# Mutating a nanobody against a Bacillota nitrogen-responsive regulatory protein

The surface covered by this nanobody lay on a nitrogen-responsive regulatory protein from Bacillota. It combined a loop of hydrophobic and acidic residues with short stretches of strand joined by a turn. All structures and binding outcomes described here were computed rather than measured.

Target sequence: MKINDELFDYFKQAGTIKHYQKNDIIYMQDDHADELCLVLKGRVRVYHITKNGDEINYDVLDKGRIFGESSLYENAYRPTTVSAINDVEIITCHLEDLYPYLSSSLDLTITLLKMFNDNCNHLTQLLKWAQTYDRFEKVAAFLYELSATNNIEKNLLFGDIPYTHQEIADSLAISRVTVTKVLNQFKDEGLISIEYGHIKVLKRDKLYEQYLSTLV

Starting nanobody: QVQLQESGGGLVQAGGSLRLSCAASGRTDSVNAMGWFRQAPGKEREFVAAVNLKRDITYNADSVKGRFTISRDNAKNTVSLQMNSLKPEDTAVYYCAAGQILSPRAERYAYWGQGTQVTVSS

Structure prediction before any mutation:
């Protein structure tokens, strides 16, 4: 869901803009959860670190997405770690400082609830893909859905996907090696072109056909 | 059945540096994370830094970020805390802790050292 100007203005009034560089940890699992976060620029990775130090990726969030909803509970701890993938700006705000704005506008409150629901729907989609799609179907569906939207703020054309192989892997919770193999096959078939940190979808209908028989 | 031994504490002037070390011995096969906590007089124990020993993933408290560096020494199950640009506010007893998972929460650590005093004079 794209952030609207009214919600953005209220977040700015209630919160603080923070800047992060690539690989900076925004917060760690088990940190005290006391702020809701909104991505203004860049991308963040949501994951947890196992006792063996393996990173288990859950999601990649970009501009207009919210995270940190565990702050809704008193004395809550972060269930996941969040790190910057690139140069990131976020707004952080304590929910108590946001409450006056929420109480004064039903429309603002409903918008925030819809943003949380969009996060749930996105995670549900990732779970459905993990349960039903093979590696080719996952990558094709991911590229198909991302290629449907112009990114006016990044000045990208329809069909442009400004993701590295690692970022696609993180988004789909599969290995970078697997993503690279699938992308090279799609390139060899003429479905995409591959450049540094940038994928151009050439034949969207053929990407759709990769997962049509399994469509969930 | 894990014993932790800290070393390296002492007195230093503001702006100075110290290096703390902690060695784990005993049944260390279940130790996957080690870290440092500190407690100043009259204050609660607070997280300083920790490392996952399998992958060398580190995490520092905001109050020491950029000044303190936790690292794994060449010896197995030994960690160090390099403390630079020390401030009087860093004065505390520093405790080494060991457990199964990297965390800023003291409750996640089953084993604790006796502590070493760090005093930063102005």
């Amino acid at each position: 869901m794209k952030i609207n100007d009214e919600l953005f203005d209220y977040f700015k009034q209630a919160g603080t803009i923070k800047h992060y560089q690539k690989n900076d940890i925004i917060y760690m699992q088990d940190d005290h959860a006391d702020e809701l976060c909104l991505v203004l620029k860049g991308r963040v990775r949501v994951y947890h670190i196992t006792k063996n130090g393996d990173e288990i990726n859950y999601d990649v969030l970009d501009k207009g997405r919210i995270f940190g909803e565990s702050s809704l509970y008193e004395n809550a701890y972060r269930p996941t770690t969040v790190s910057a993938i690139n140069d990131v700006e976020i707004i952080t705000c304590h929910l108590e400082d946001l409450y006056p704005y929420l109480s004064s506008s039903l429309d603002l409150t409903i918008t925030l609830l819809k943003m949380f629901n969009d996060n749930c729907n996105h995670l549900t989609q990732l779970l459905k893909w993990a349960q039903t799609y093979d590696r080719f179907e996952k990558v094709a569906a991911f590229l198909y859905e991302l290629s449907a939207t112009n990114n006016i703020e990044k000045n990208l054309l329809f069909g442009d996907i400004p993701y590295t192989h690692q970022e696609i892997a993180d988004s789909l919770a599969i290995s970078r090696v697997t993503v690279t193999k699938v992308l090279n096959q799609f390139k060899d078939e003429g479905l995409i072109s591959i450049e540094y940190g940038h994928i151009k979808v050439l034949k969207r209908d053929k990407l759709y056909e990769q997962y049509l028989s399994t469509l969930v | 059945q894990v014993q932790l031994q800290e070393s390296g504490g002492g007195l230093v002037q503001a702006g100075g540096s110290l290096r703390l070390s902690c060695a784990a011995s005993g049944r260390t096969d279940s130790v996957n994370a080690m870290g440092w906590f500190r407690q100043a007089p009259g204050k609660e124990r607070e997280f300083v830094a920790a490392v996952n020993l399998k992958r060398d993933i580190t995490y520092n408290a905001d109050s020491v970020k950029g000044r303190f560096t936790i690292s794994r020494d060449n010896a197995k199950n030994t960690v160090s805390l390099q403390m630079n640009s020390l401030k009087p506010e860093d004065t505390a007893v520093y405790y080494c802790a060991a457990g199964q998972i990297l965390s800023p929460r003291a409750e996640r650590y089953a084993y604790w050292g006796q502590g070493t005093q760090v005093t930063v004079s102005s």

Residues are numbered sequentially along each chain, without an antibody numbering scheme. The nanobody's CDR3 faced target D30, D31 and Y77 and also reached K51. Its CDR2 lay along target I49 to D54 and extended to I25, M28 and D31. Each round mutated the working design, meaning the best nanobody so far.

## Round 1: R105Y

Binder R105, in CDR3, formed a salt bridge with target D30 and packed against D30 and Y77. For R105Y, the model expected binding to fall sharply. No reliable pose emerged, so new contacts could not be assigned. Tyrosine might have suited a neighbouring aromatic ring, but it lacks the positive charge that probably held the aspartate.

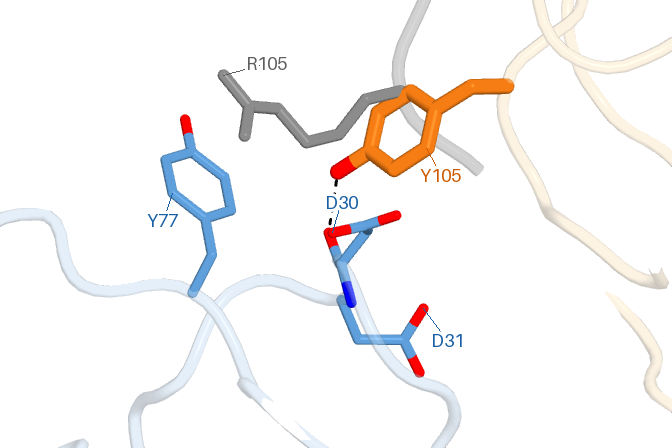
R105Y is shown near target D30, D31 and Y77, with the old side chain gray, the new one orange and target residues blue, as in all the close-ups. Dashes in these pictures mark polar contacts in a single prediction; the description keeps to bonds found in a majority of the models.

## Round 2: P104R

Binder P104 rested against target D30 and D31. According to the structural model, P104R greatly decreased binding, and the nanobody could not be placed with confidence. Arginine beside aspartates looks attractive, but proline restricts the backbone, and losing it may have loosened CDR3.

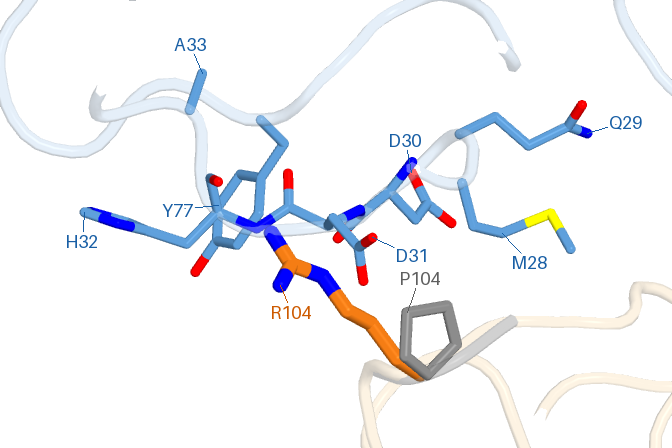
P104R is laid onto the earlier design's pose near target M28, D30, D31 and Y77.

## Round 3: Q100R

Binder Q100, in CDR3, only grazed target K51. Predicted binding with Q100R worsened greatly, and no dependable pose remained. So faint an original contact explains little, although repulsion between the arginine and the target lysine is possible.

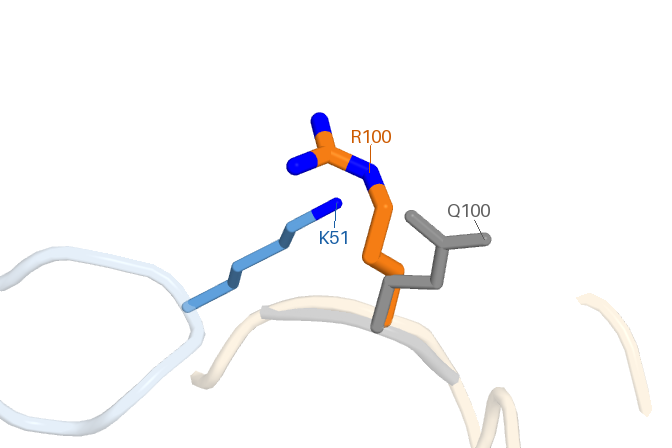
Q100R is laid onto the earlier design's pose beside target K51.

## Round 4: Y59I, Q100W and R105M

Binder Y59, in CDR2, packed against target I25, M28 and D31 and hydrogen-bonded to D31. Q100 brushed target K51, while R105 paired with D30. The modelled interface after these mutations was plausibly far less stable, with no settled pose. Polar contacts to the acidic loop were no longer available at 59 or 105, but no single mutation could be blamed.

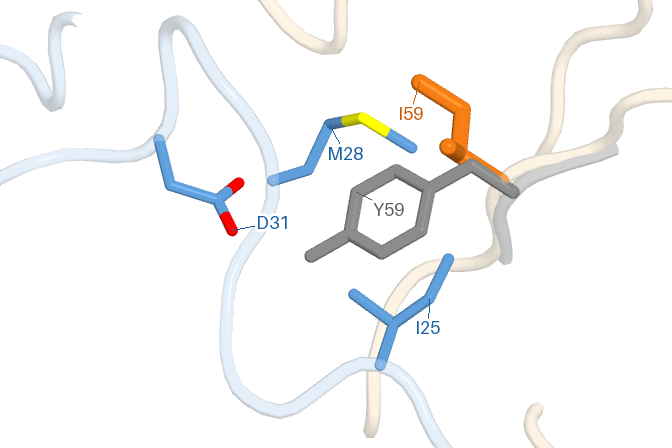
Y59I is laid onto the earlier design's pose near target I25, M28 and D31.

## Round 5: R105G

This mutation removed the binder side chain that touched target D30 and Y77. Introduced into the working design, R105G produced a large loss in predicted binding and left the placement uncertain. Glycine cannot clash through bulk, so the likelier causes were missing contacts and a more flexible loop.

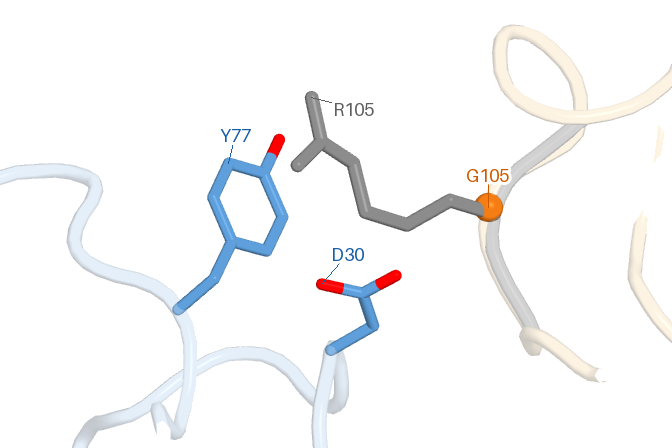
R105G is laid onto the earlier design's pose near target D30 and Y77.

## Round 6: S103N

Binder S103, in CDR3, lay against target D30 and hydrogen-bonded to it. The predicted affinity conferred by S103N trailed that of the working design by a wide margin, without a trustworthy pose. Asparagine can also donate hydrogen bonds, but its larger amide may not have fitted where the short hydroxyl side chain did.

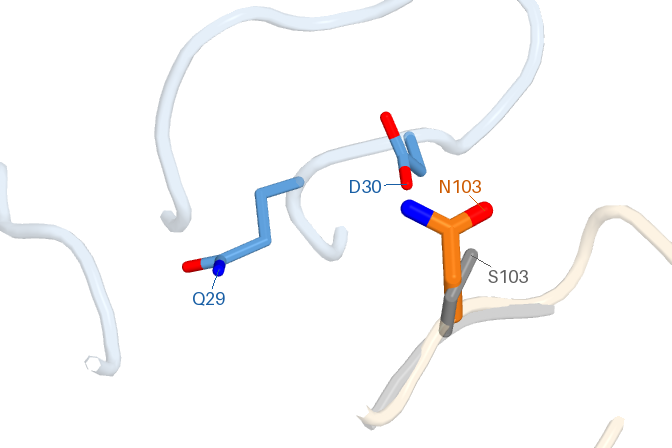
S103N is laid onto the earlier design's pose near target Q29 and D30.

## Round 7: P104V

Valine replaced the binder proline that sat against target D30 and D31. For P104V, the model expected binding to drop steeply and found no convincing pose. Valine is nonpolar and close to proline in size, which suggested that the ring's hold on the backbone mattered more than its volume.

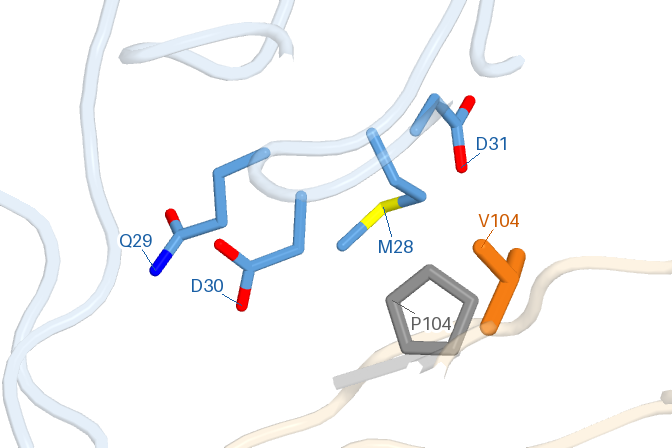
P104V is shown near target M28, Q29, D30 and D31.

## Round 8: R108K

Binder R108, in CDR3, also formed a salt bridge with target D30. According to the structural model, R108K severely decreased binding, leaving the pose unresolved. The charge was preserved, so arginine's longer reach or its flat guanidinium group, which pairs well with a carboxylate, was probably needed.

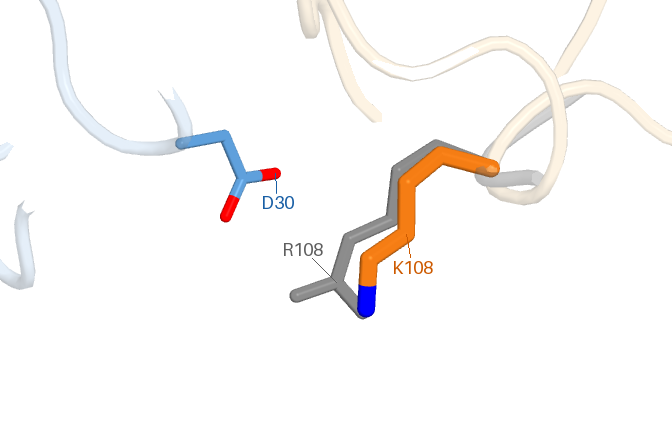
R108K is laid onto the earlier design's pose beside target D30.

## Round 9: Y59D, I101M and R105K

Binder Y59 touched target I25, M28 and D31, I101 packed against K51, and R105 engaged D30 and Y77. Predicted binding with these mutations worsened greatly, and no clear pose appeared. An aspartate near target D31 could have been repelled, but this round could not separate that effect from the others.

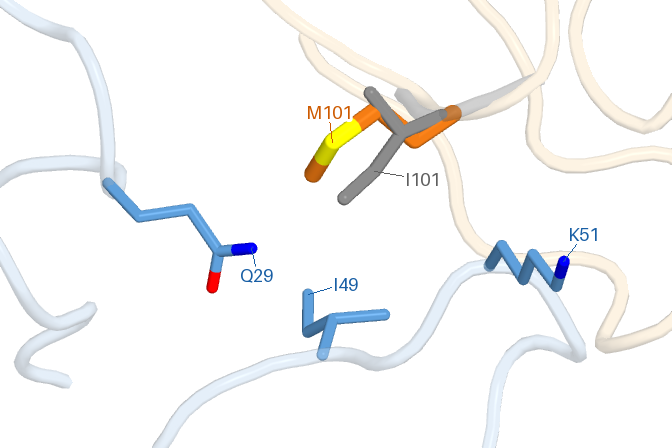
I101M is laid onto the earlier design's pose near target Q29, I49 and K51.

## Round 10: R105V

A short, branched side chain replaced the binder arginine spanning target D30 and Y77. The modelled interface after R105V was plausibly much less stable, and its arrangement was uncertain. Valine offers neither charge nor reach, which probably cost it the arginine's contacts. The starting nanobody remained the working design.

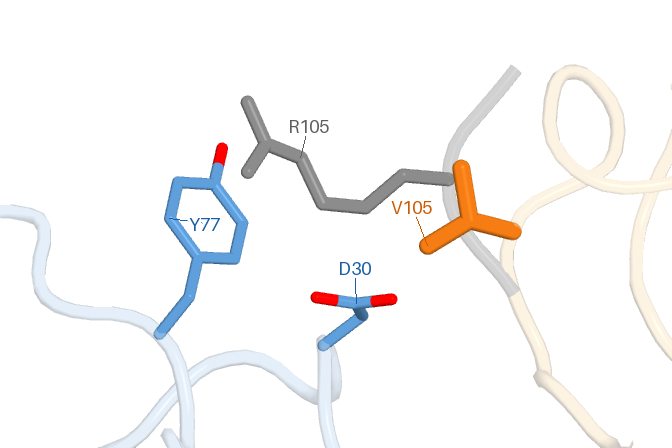
R105V is shown near target D30 and Y77.

## Round 11: R55K

Binder R55, in CDR2, packed against target G53 and formed a salt bridge with D54. Introduced into the working design, R55K produced a gain in predicted binding. The lysine kept the same contacts, so they did not explain the gain. Still, the exchange that had been costly at 108 was favored here, and K55 was carried forward.

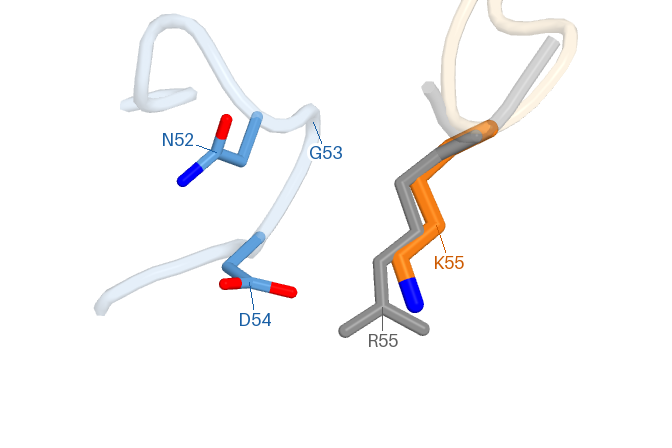
R55K is shown near target N52, G53 and D54.

## Round 12: N52H, Y59F and I101L

Binder N52, in CDR2, hydrogen-bonded to the backbone of target K51. Y59 packed against target I25, M28 and D31, with its hydrogen bond to D31, and I101 lay against K51. The predicted affinity conferred by these mutations exceeded that of the working design, and all three were carried forward.

Binder H52 kept the backbone bond to target K51, added another to G53, and packed against target N52 and G53. F59 gave up target D31 and sat among I25, M28, Q29 and I49, while L101 still touched K51. Elsewhere, framework F47 met target M28, and binder K65 hydrogen-bonded to the backbone of I25. Binder K54 lost contact with target N52, as did L102 with M28. Extra backbone bonding and better hydrophobic packing may both have helped, but this round alone could not divide the credit.

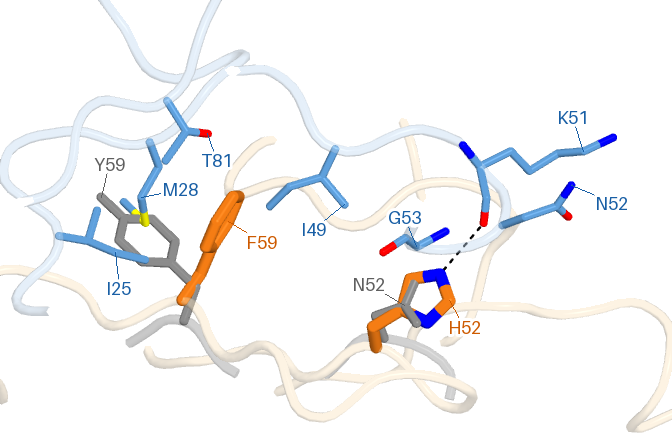
Y59F and N52H are shown near target I25, M28, I49, K51, N52 and G53.

## Round 13: F59Y

This mutation restored the hydroxyl to the binder ring lying among target I25, M28, Q29 and I49. For F59Y, the model expected binding to fall, so F59 stayed.

The tyrosine regained its hydrogen bond to target D31 but left Q29 and I49. Binder F47 and P104 lost target M28, and K65 lost its bond to I25, although K55 gained contact with target N52. This reversal isolated the preference for phenylalanine in this background. The hydroxyl plausibly drew the ring toward D31, at a cost in packing that the hydrogen bond did not repay.

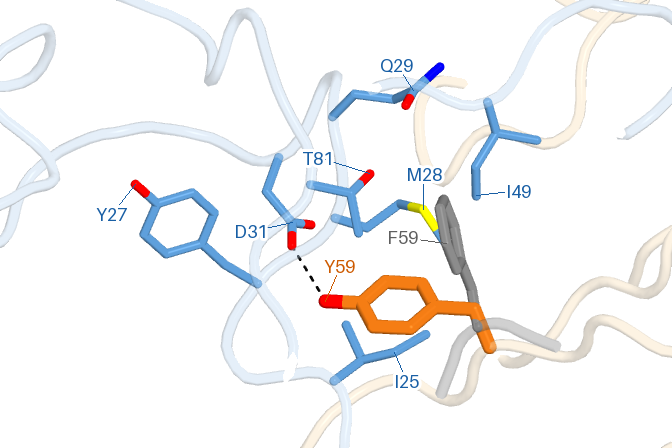
F59Y is shown near target I25, M28, Q29, D31 and I49.

## Round 14: S103F

An aromatic ring replaced the binder serine that hydrogen-bonded to target D30. According to the structural model, S103F greatly decreased binding, and no credible pose was found. Phenylalanine cannot make that bond and, like asparagine, may have been too large for the position.

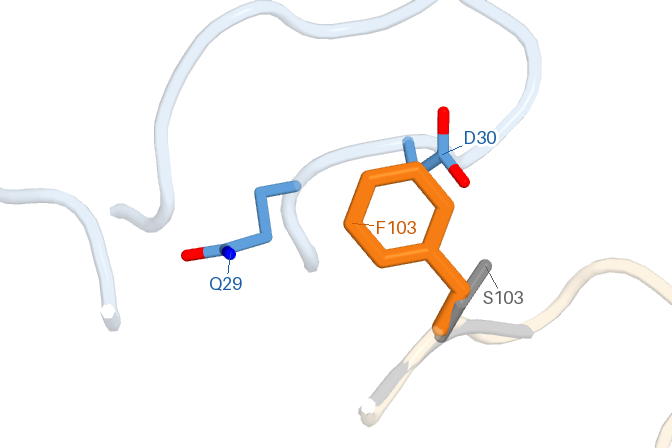
S103F is laid onto the earlier design's pose near target Q29 and D30.

## Round 15: R105K

Lysine, this time as the only mutation, replaced the binder arginine that met target D30 and Y77. Predicted binding with R105K worsened greatly, so R105 stayed. The lysine still packed against both residues but formed no salt bridge. Together with the tyrosine, glycine and valine variants, this suggested that the position needed arginine's particular pairing with D30, and that positive charge alone was insufficient.

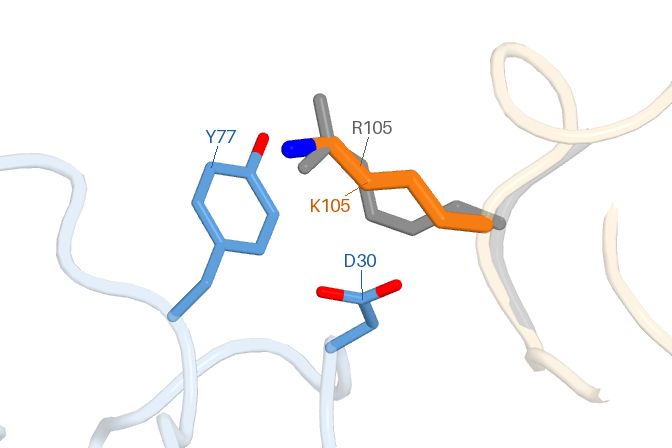
R105K is shown near target D30 and Y77.

## Round 16: I57H

Binder I57, in CDR2, packed against target I49 and G53. The modelled interface after I57H was plausibly more stable, and the mutation was kept. Histidine preserved that packing, reached target E55 and hydrogen-bonded to the backbone of G53. Its flat, polar ring probably suited a strand offering both a packing surface and exposed backbone.

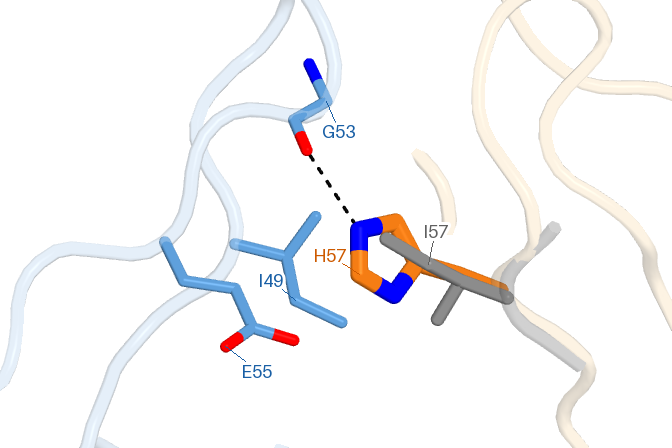
I57H is shown near target I49, G53 and E55.

## The resulting design

The best design overall carried N52H, R55K, I57H, Y59F and I101L. It was predicted to bind far better than the starting nanobody, although confidence in its interface was only moderate.

Final nanobody: QVQLQESGGGLVQAGGSLRLSCAASGRTDSVNAMGWFRQAPGKEREFVAAVHLKKDHTFNADSVKGRFTISRDNAKNTVSLQMNSLKPEDTAVYYCAAGQLLSPRAERYAYWGQGTQVTVSS

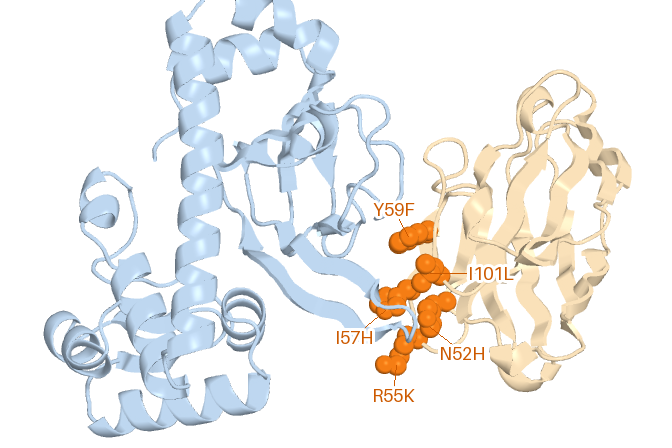
The whole final complex is shown with the target pale blue, the binder pale orange and the side chains that differ from the start as orange spheres.

## What this target wants from a binder

Around target D30, the predictions favored an unchanged CDR3 arrangement: a small hydrogen-bonding serine at 103, proline at 104, and arginines at 105 and 108. Every substitution tried there, even lysine for arginine, brought a large predicted loss. Arginine at binder 100, near target K51, was also disfavored.

CDR2 offered more room for improvement. The predictions favored phenylalanine over tyrosine at binder 59, packing among target I25, M28, Q29 and I49, with framework F47 also against M28. Along the target's turn and strand, they favored lysine at 55 to pair with D54, and histidine at 57 to combine packing with a backbone hydrogen bond to G53. Binder H52, bonding to the backbone of target K51 and G53, and L101, against K51, fitted this arrangement, though neither was tested alone.